Side-chain replacements in a minibinder against an AMP-binding enzyme domain

The target was an AMP-binding enzyme C-terminal domain-containing protein from Bacillales.

Target sequence: MAKQDEDGYVYIVGRKKEMIITGGENVYPQEIEFWLSEHEAIEEAAVIGLPDDLWGEAVTAFIVAKGILEQDELKEYCRKKLASYKIPKHFIYLEELPKTEVGKINKKELAATGIKQLKIKS

Starting binder sequence: SDEDDEDEEEREEERRRRQQRERFRERIERLRDRGELSPDEIEEIFDHLKQSGDLELFYYFIRILLR

A model of the two together, with the target as the first chain:
Amino acid sequence: MAKQDEDGYVYIVGRKKEMIITGGENVYPQEIEFWLSEHEAIEEAAVIGLPDDLWGEAVTAFIVAKGILEQDELKEYCRKKLASYKIPKHFIYLEELPKTEVGKINKKELAATGIKQLKIKS
Amino acid sequence: SDEDDEDEEEREEERRRRQQRERFRERIERLRDRGELSPDEIEEIFDHLKQSGDLELFYYFIRILLR
């Protein structure tokens, strides 16, 4: 169980542990985060995988928008560059993204928020 | 060295992806047997499989839907 947790291994390697596998396909959050950040109405975006009964992990985007930004507009924007399996299944709008003490996006807190808002059984 | 470490990481990712495809197949079958796949989910599965190019699972899914 390669995991996690309170061991030093987690702090040595980061990029593999961010990879999402959804429906059996590899998805790297950075590709999606980059494309989302190119949208003029997005201030910040973070992408993680959350548990999902069908997909295993569902691609989930957390969006801080500069103004009004509809989900359908974001899905169409994603379709311009991303294969369908990489398009987020969930978009969660937040006023701000949680940060760690060193100023990095706190994806652990995002996961907890997403699990609660999407009512994922854990 | 670094190249050897990245090759091993790629092999592990491929093994993990193969396992997750098998688990995805199992989840599809389980949800279908329980009647818990909505029409929207069925459409999403087809779109997913067409884009990923997993023709084996694509035709397997068709067979499951016909059962």
């Amino acid at each position: 169980m390669a995991k996690q947790d309170e061991d030093g291994y987690v702090y040595i390697v980061g990029r593999k542990k961010e990879m999402i596998i959804t429906g059996g396909e590899n998805v790297y959050p950075q590709e999606i985060e980059f494309w989302l950040s190119e949208h003029e109405a997005i201030e910040e975006a973070a992408v993680i995988g959350l548990p999902d009964d069908l997909w295993g992990e569902a691609v989930t985007a957390f969006i801080v928008a500069k103004g009004i930004l509809e989900q359908d507009e974001l899905k169409e924007y994603c379709r311009k560059k991303l294969a369908s399996y990489k398009i987020p299944k969930h978009f969660i709008y937040l006023e701000e993204l949680p940060k760690t003490e060193v100023g990095k996006i706190n994806k652990k807190e995002l996961a907890a928020t997403g699990i609660k808002q999407l009512k994922i059984k854990s | 060295s670094d190249e050897d470490d990245e090759d091993e990481e790629e092999r592990e990712e491929e093994r993990r992806r193969r396992q997750q495809r098998e688990r995805f197949r199992e989840r599809i079958e389980r949800l279908r047997d329980r009647g818990e796949l909505s029409p929207d989910e069925i459409e999403e599965i087809f779109d997913h499989l067409k884009q990923s190019g997993d023709l084996e699972l694509f035709y397997y899914f068709i067979r499951i839907l016909l059962r």

Every structure and outcome described here reflects a computational prediction of the interface, and none was measured in a laboratory.

The first trial, L37V, was predicted to be severely damaging. L37, in the loop between the binder's first two helices, had rested against target L54, and with valine the complex could not be modelled reliably. Valine is also hydrophobic but is shorter, and may have failed to reach that leucine.

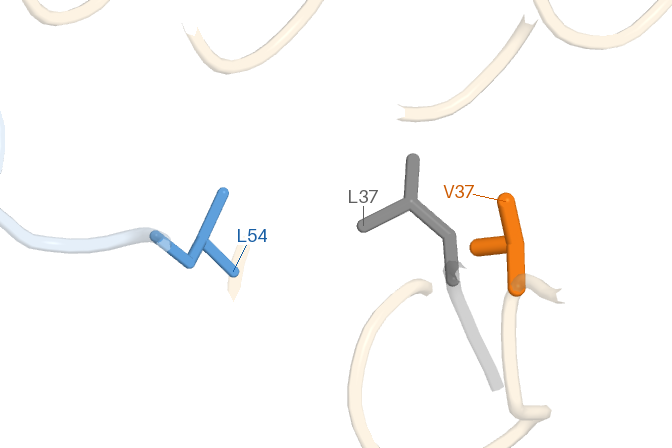
L37V beside target L54, with the old side chain in gray, the new one in orange and target residues in blue. Here and below, any dashes link polar atoms that lie close in one sampled model; the text goes by what most predictions agree on, which may be fewer bonds.

The second trial combined R21I and F24L in the first helix and was expected to hurt greatly. R21 had formed a salt bridge with target E25 and a hydrogen bond to the backbone of target G24, while F24 lay against target G23, L54 and W55. Isoleucine can make neither polar bond, and leucine offers less surface than an aromatic ring. No dependable binding mode remained, though either replacement could have been responsible.

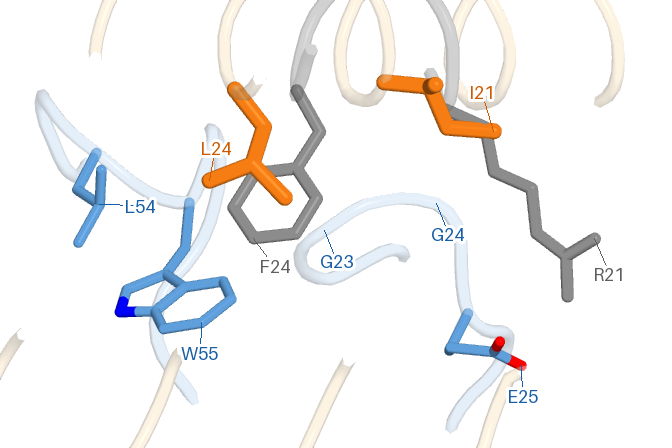
R21I and F24L with target G23, G24, E25, L54 and W55.

In the third trial, L37F was predicted to do serious damage, leaving the binder's placement uncertain. Since a smaller and a larger hydrophobic residue had both fared badly, the space beside target L54 seemed to call for leucine's particular shape.

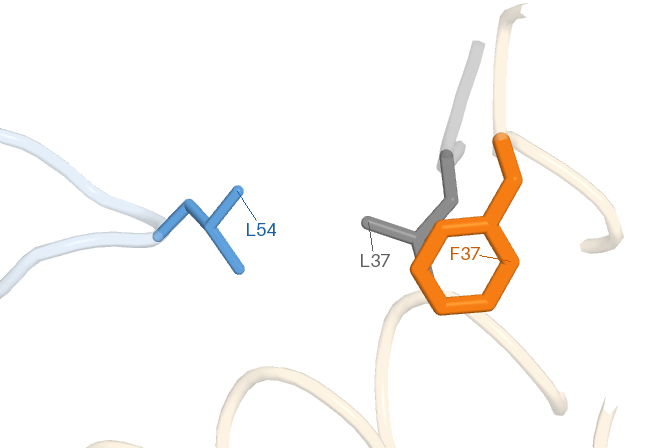
L37F beside target L54.

The fourth trial paired E6A with I28N, both in the first helix, and the expected harm was large. E6 had no lasting contact with the target, and I28 only grazed target L54. A polar asparagine may have unsettled the hydrophobic packing nearby, but the variant gave no reliable structure and the two effects could not be separated.

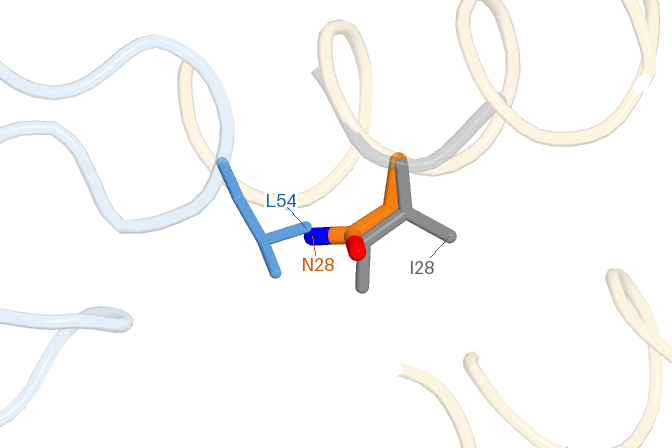
I28N near target L54.

F24W, the fifth trial, was predicted to be highly damaging. The binder was no longer placed with confidence, perhaps because the larger indole ring could not fit where phenylalanine had nestled among target G23, L54 and W55.

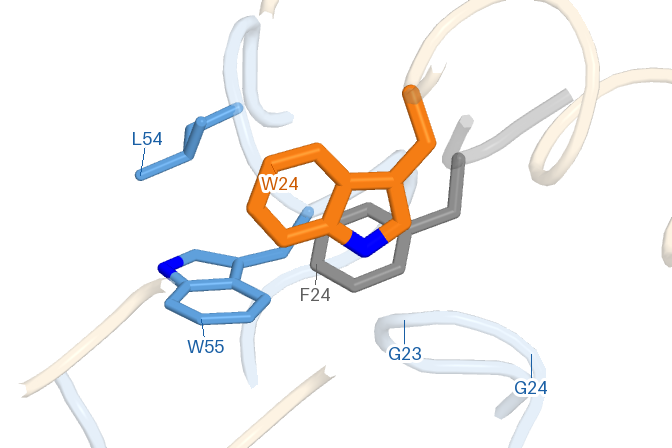
F24W among target G23, G24, L54 and W55.

For the sixth trial, E12A and S52A were together predicted to be tolerated, with no real gain. Position 12 stayed clear of the target, and alanine at 52, in the second helix, touched target E25 as serine had, suggesting that the hydroxyl was dispensable. The salt bridge from binder R21 to target E25 disappeared without evident cost. Neither replacement was retained.

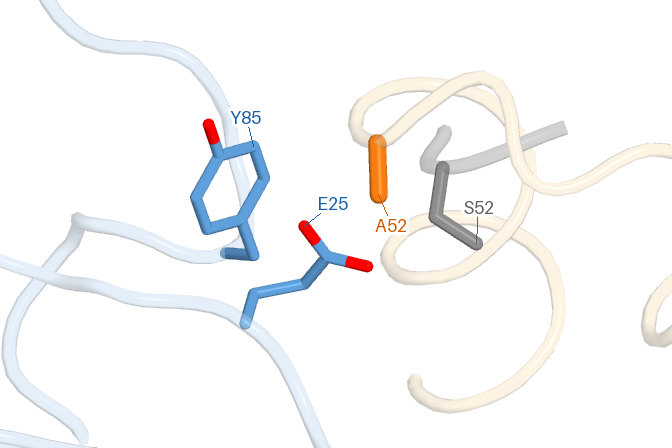
S52A with target E25 and Y85.

The seventh trial, R16E in the first helix, was expected neither to help nor to hurt. Reversing the charge removed a salt bridge with target E57, and the one between binder R21 and target E25 also lapsed. Glutamate still leaned on target I21, so the side chain's nonpolar stem may have mattered more than its charge. The starting sequence remained the working design.

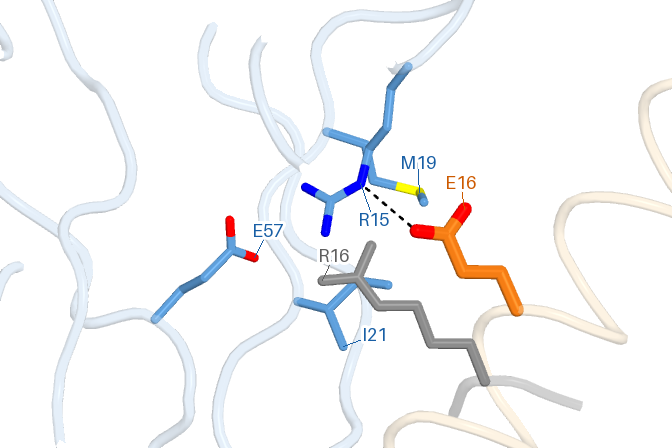
R16E with target R15, M19, I21 and E57.

L31M and E44F made up the eighth trial and were predicted to hurt badly. L31 in the first helix had touched target L54, and E44 in the second had lain along target W55. A more flexible methionine or a bulky phenylalanine could have disturbed this packing, but with no trustworthy model of the complex the cause stayed open.

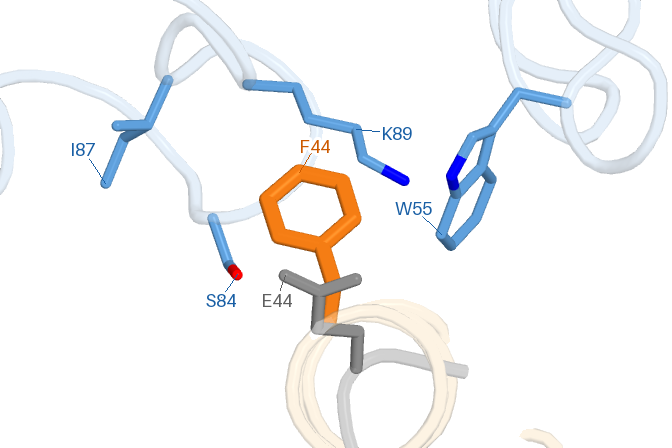
E44F with target W55, S84, I87 and K89.

In the ninth trial, E44P with Q51N was expected to be very damaging, and no clear binding mode emerged. Proline lacks the amide hydrogen that a helix needs and may have distorted the second helix beside target W55. Asparagine also shortened the side chain that had reached target A83 and S84, so proline could not be blamed alone.

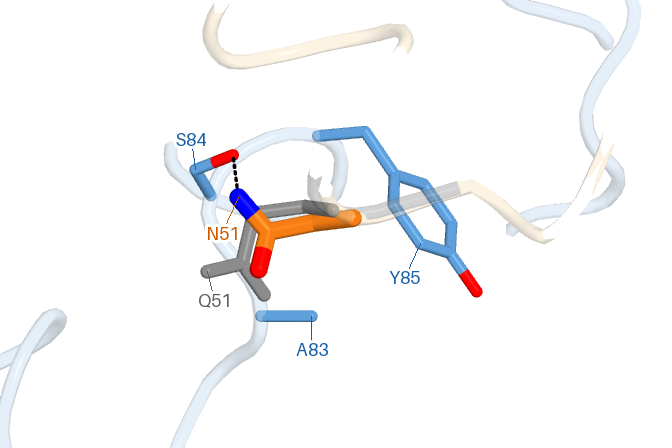
Q51N with target A83, S84 and Y85.

The tenth trial, I28T, was predicted to cause heavy damage and left the complex poorly defined. Isoleucine's marginal contact with target L54 hardly explained this. Because threonine, like the earlier asparagine, is smaller and more polar, I28 plausibly supported the binder's own hydrophobic core.

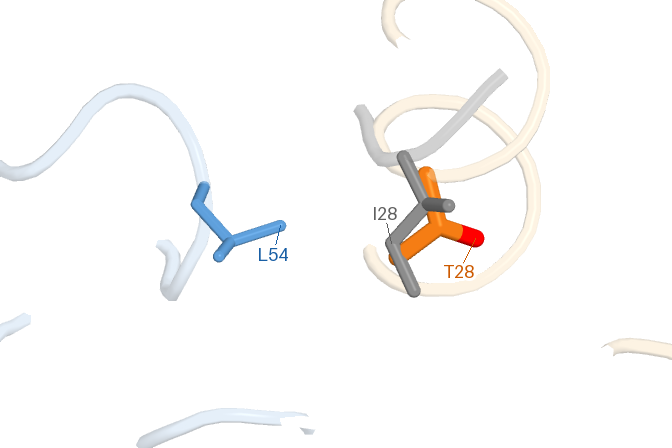
I28T near target L54.

The eleventh trial joined E8G in the first helix to S52A and was predicted to be advantageous. Position 8 made no regular target contact before or after, whereas A52 now met target Y85 as well as E25, a reasonable setting for a methyl group. Binder E44 gained a salt bridge with target K89, and binder E13 stopped resting on target K16. S52A had brought no gain alongside E12A, so the benefit could be credited only to the pair. Both replacements entered the working design.

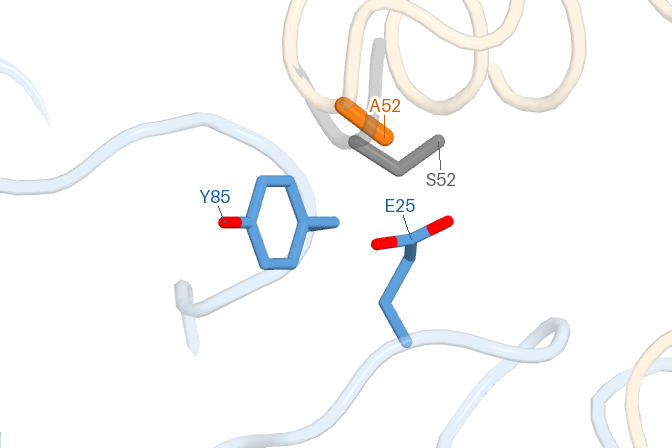
S52A with target E25 and Y85, the previous binder superimposed on the new pose.

R27I and E44N, in the twelfth trial, were expected to hurt severely. R27 in the first helix had stretched over target L54 and G56, while E44 had contacted target W55 and paired with K89. Both new side chains were shorter and uncharged, and either loss of reach might explain why the binder found no convincing position.

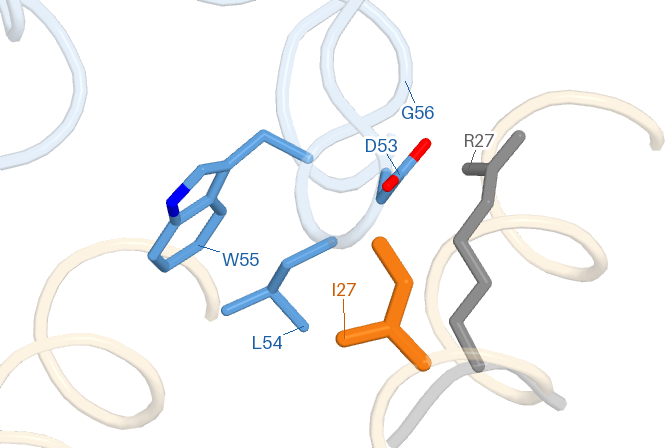
R27I with target D53, L54, W55 and G56, the variant superimposed on the earlier design's pose.

The thirteenth trial, E10S with R17A in the first helix, was predicted to be damaging. Position 10 remained away from the target, but alanine gave up the faint contacts of R17 with target G24 and N26. The salt bridge from binder E44 to target K89 was also lost. These modest changes explained the decline only partly.

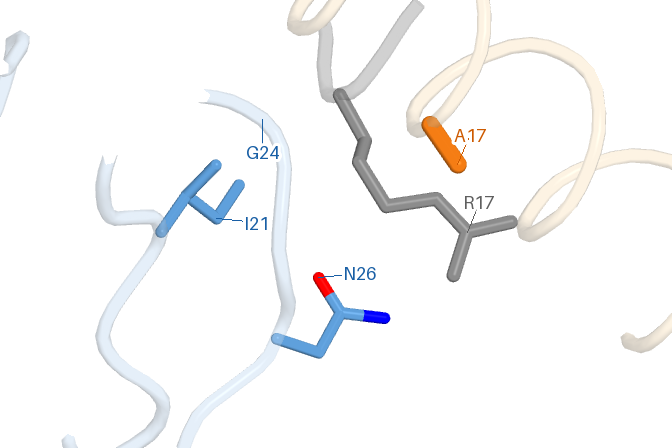
R17A with target I21, G24 and N26.

In the fourteenth trial, Q20N in the first helix was expected to help. Asparagine kept the contact with target I21 and added one with target G24, suggesting that the shorter amide sat more snugly against this glycine-rich turn. The improvement came despite the loss of the salt bridge between binder E44 and target K89. Q20N was added to the working design.

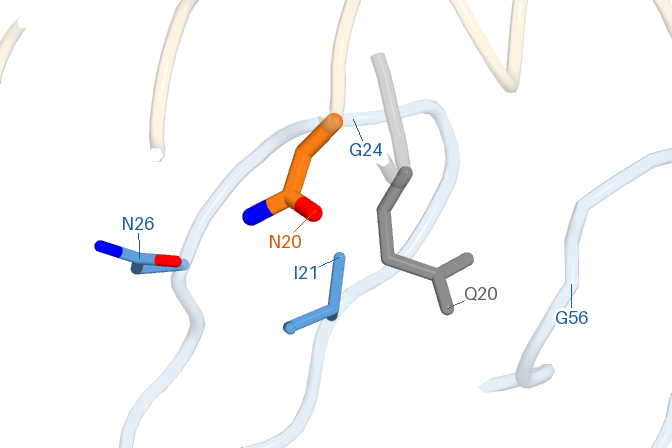
Q20N with target I21, G24, N26 and G56.

E44Y, the fifteenth trial, was predicted to be strongly damaging. Glutamate had lain against target W55, and although an aromatic neighbour can suit tryptophan, tyrosine yielded no reliable complex. As with the earlier phenylalanine, the ring may have been too bulky, or the negative charge may have been missed.

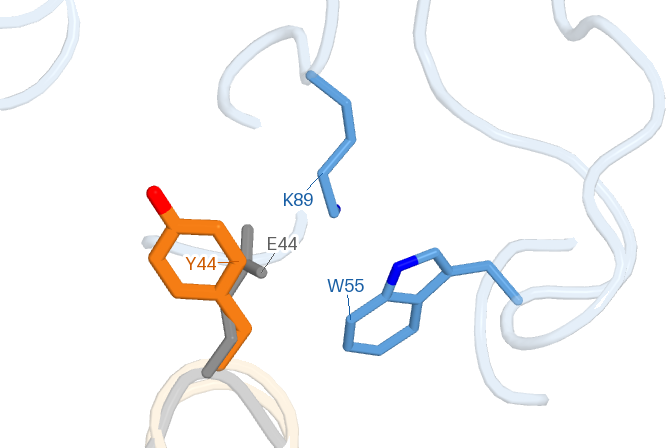
E44Y with target W55 and K89.

The sixteenth trial combined E3S, near the binder's amino terminus, with R17A and was expected to hurt. Position 3 stayed off the target, and the slight contact of R17 with target G24 vanished. Binder R27 regained target L54, but binder E13 lost its salt bridge with target K16, and binder R21 parted from target G24 and E25. Two setbacks sharing R17A suggested that this arginine steadied its neighbours, although it was never replaced alone.

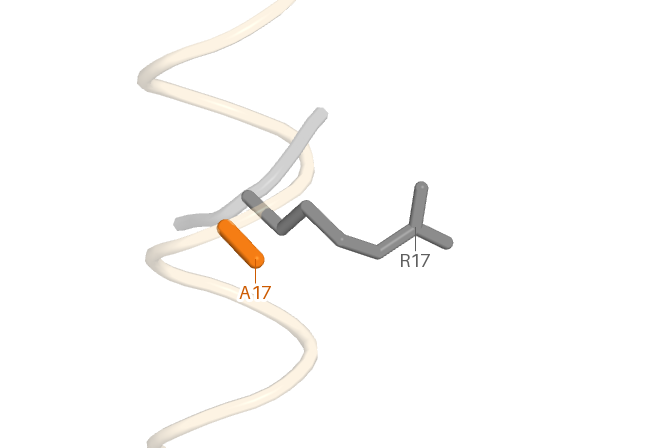
R17A, with no target residue near enough to be drawn.

The seventeenth trial applied L37V to the current working design, and the predicted damage was large. Here the complex could be modelled, and valine no longer held contact with target L54, supporting the idea that it was too short. Binder R27 moved onto that leucine, but binder I45 left target W55 and the salt bridge from binder E13 to target K16 broke.

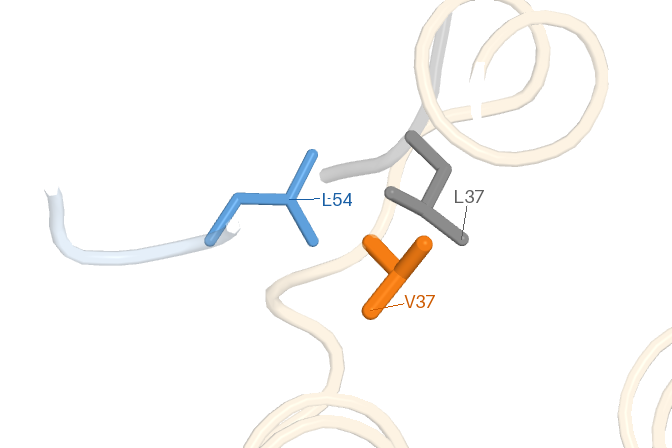
L37V beside target L54.

In the eighteenth trial, D40E and E44D in the second helix were predicted to be tolerated but to bring no advantage. Position 40 stayed out of the interface, and aspartate at 44 still touched target W55. It was the only substitute tried there that kept the negative charge, which pointed to a preference for an acid. Neither replacement was carried forward.

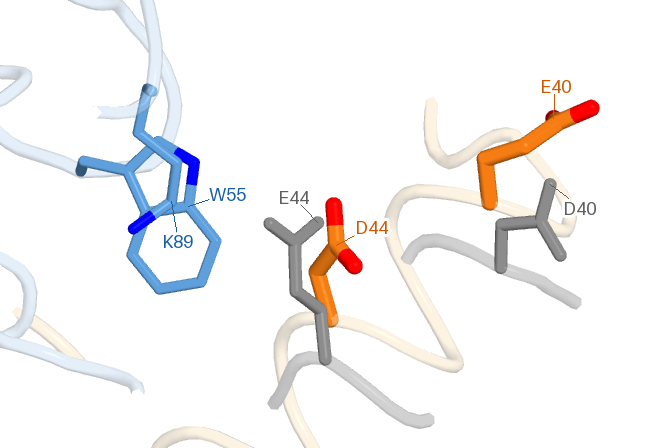
D40E and E44D with target W55 and K89.

The best design overall carried E8G, Q20N and S52A. Its interface was modelled with confidence, and it was predicted to be far better than the starting binder.

Final binder sequence: SDEDDEDGEEREEERRRRQNRERFRERIERLRDRGELSPDEIEEIFDHLKQAGDLELFYYFIRILLR

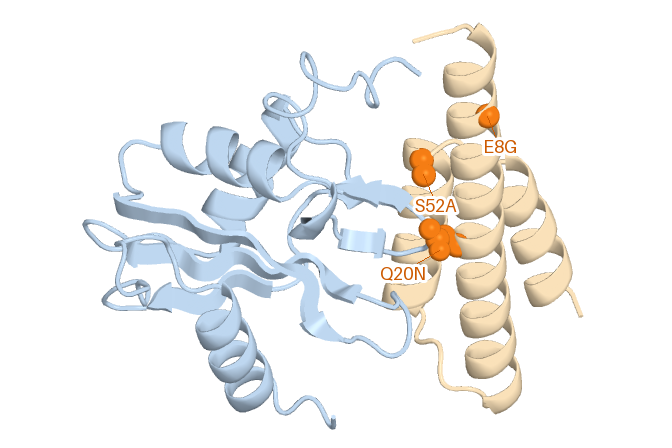
The whole final complex, with the target in pale blue, the binder in pale orange and side chains that differ from the start as orange spheres.

For this target, the predictions favored a closely fitted hydrophobic surface around its L54 and W55. Binder F24, L31, L37 and I45 supplied that surface, flanked by E41 and E44 and probably supported by I28. Phenylalanine was preferred at 24, leucine at 37, isoleucine at 28 and an acidic residue at 44. Binder H48, which was never varied, hydrogen-bonded to the backbone of target G23 and touched target T22, W55 and Y85. At the edges, the predictions favored a short amide at binder position 20 against target I21 and G24, and accommodated alanine at 52 against target E25 and Y85. Individual salt bridges appeared less important, although the variants lacking binder R17, R21 or R27 all fared worse, each with a second replacement. The changes to avoid were resizing binder F24 or L37, making position 28 polar, and placing an aromatic ring or, probably, proline at 44.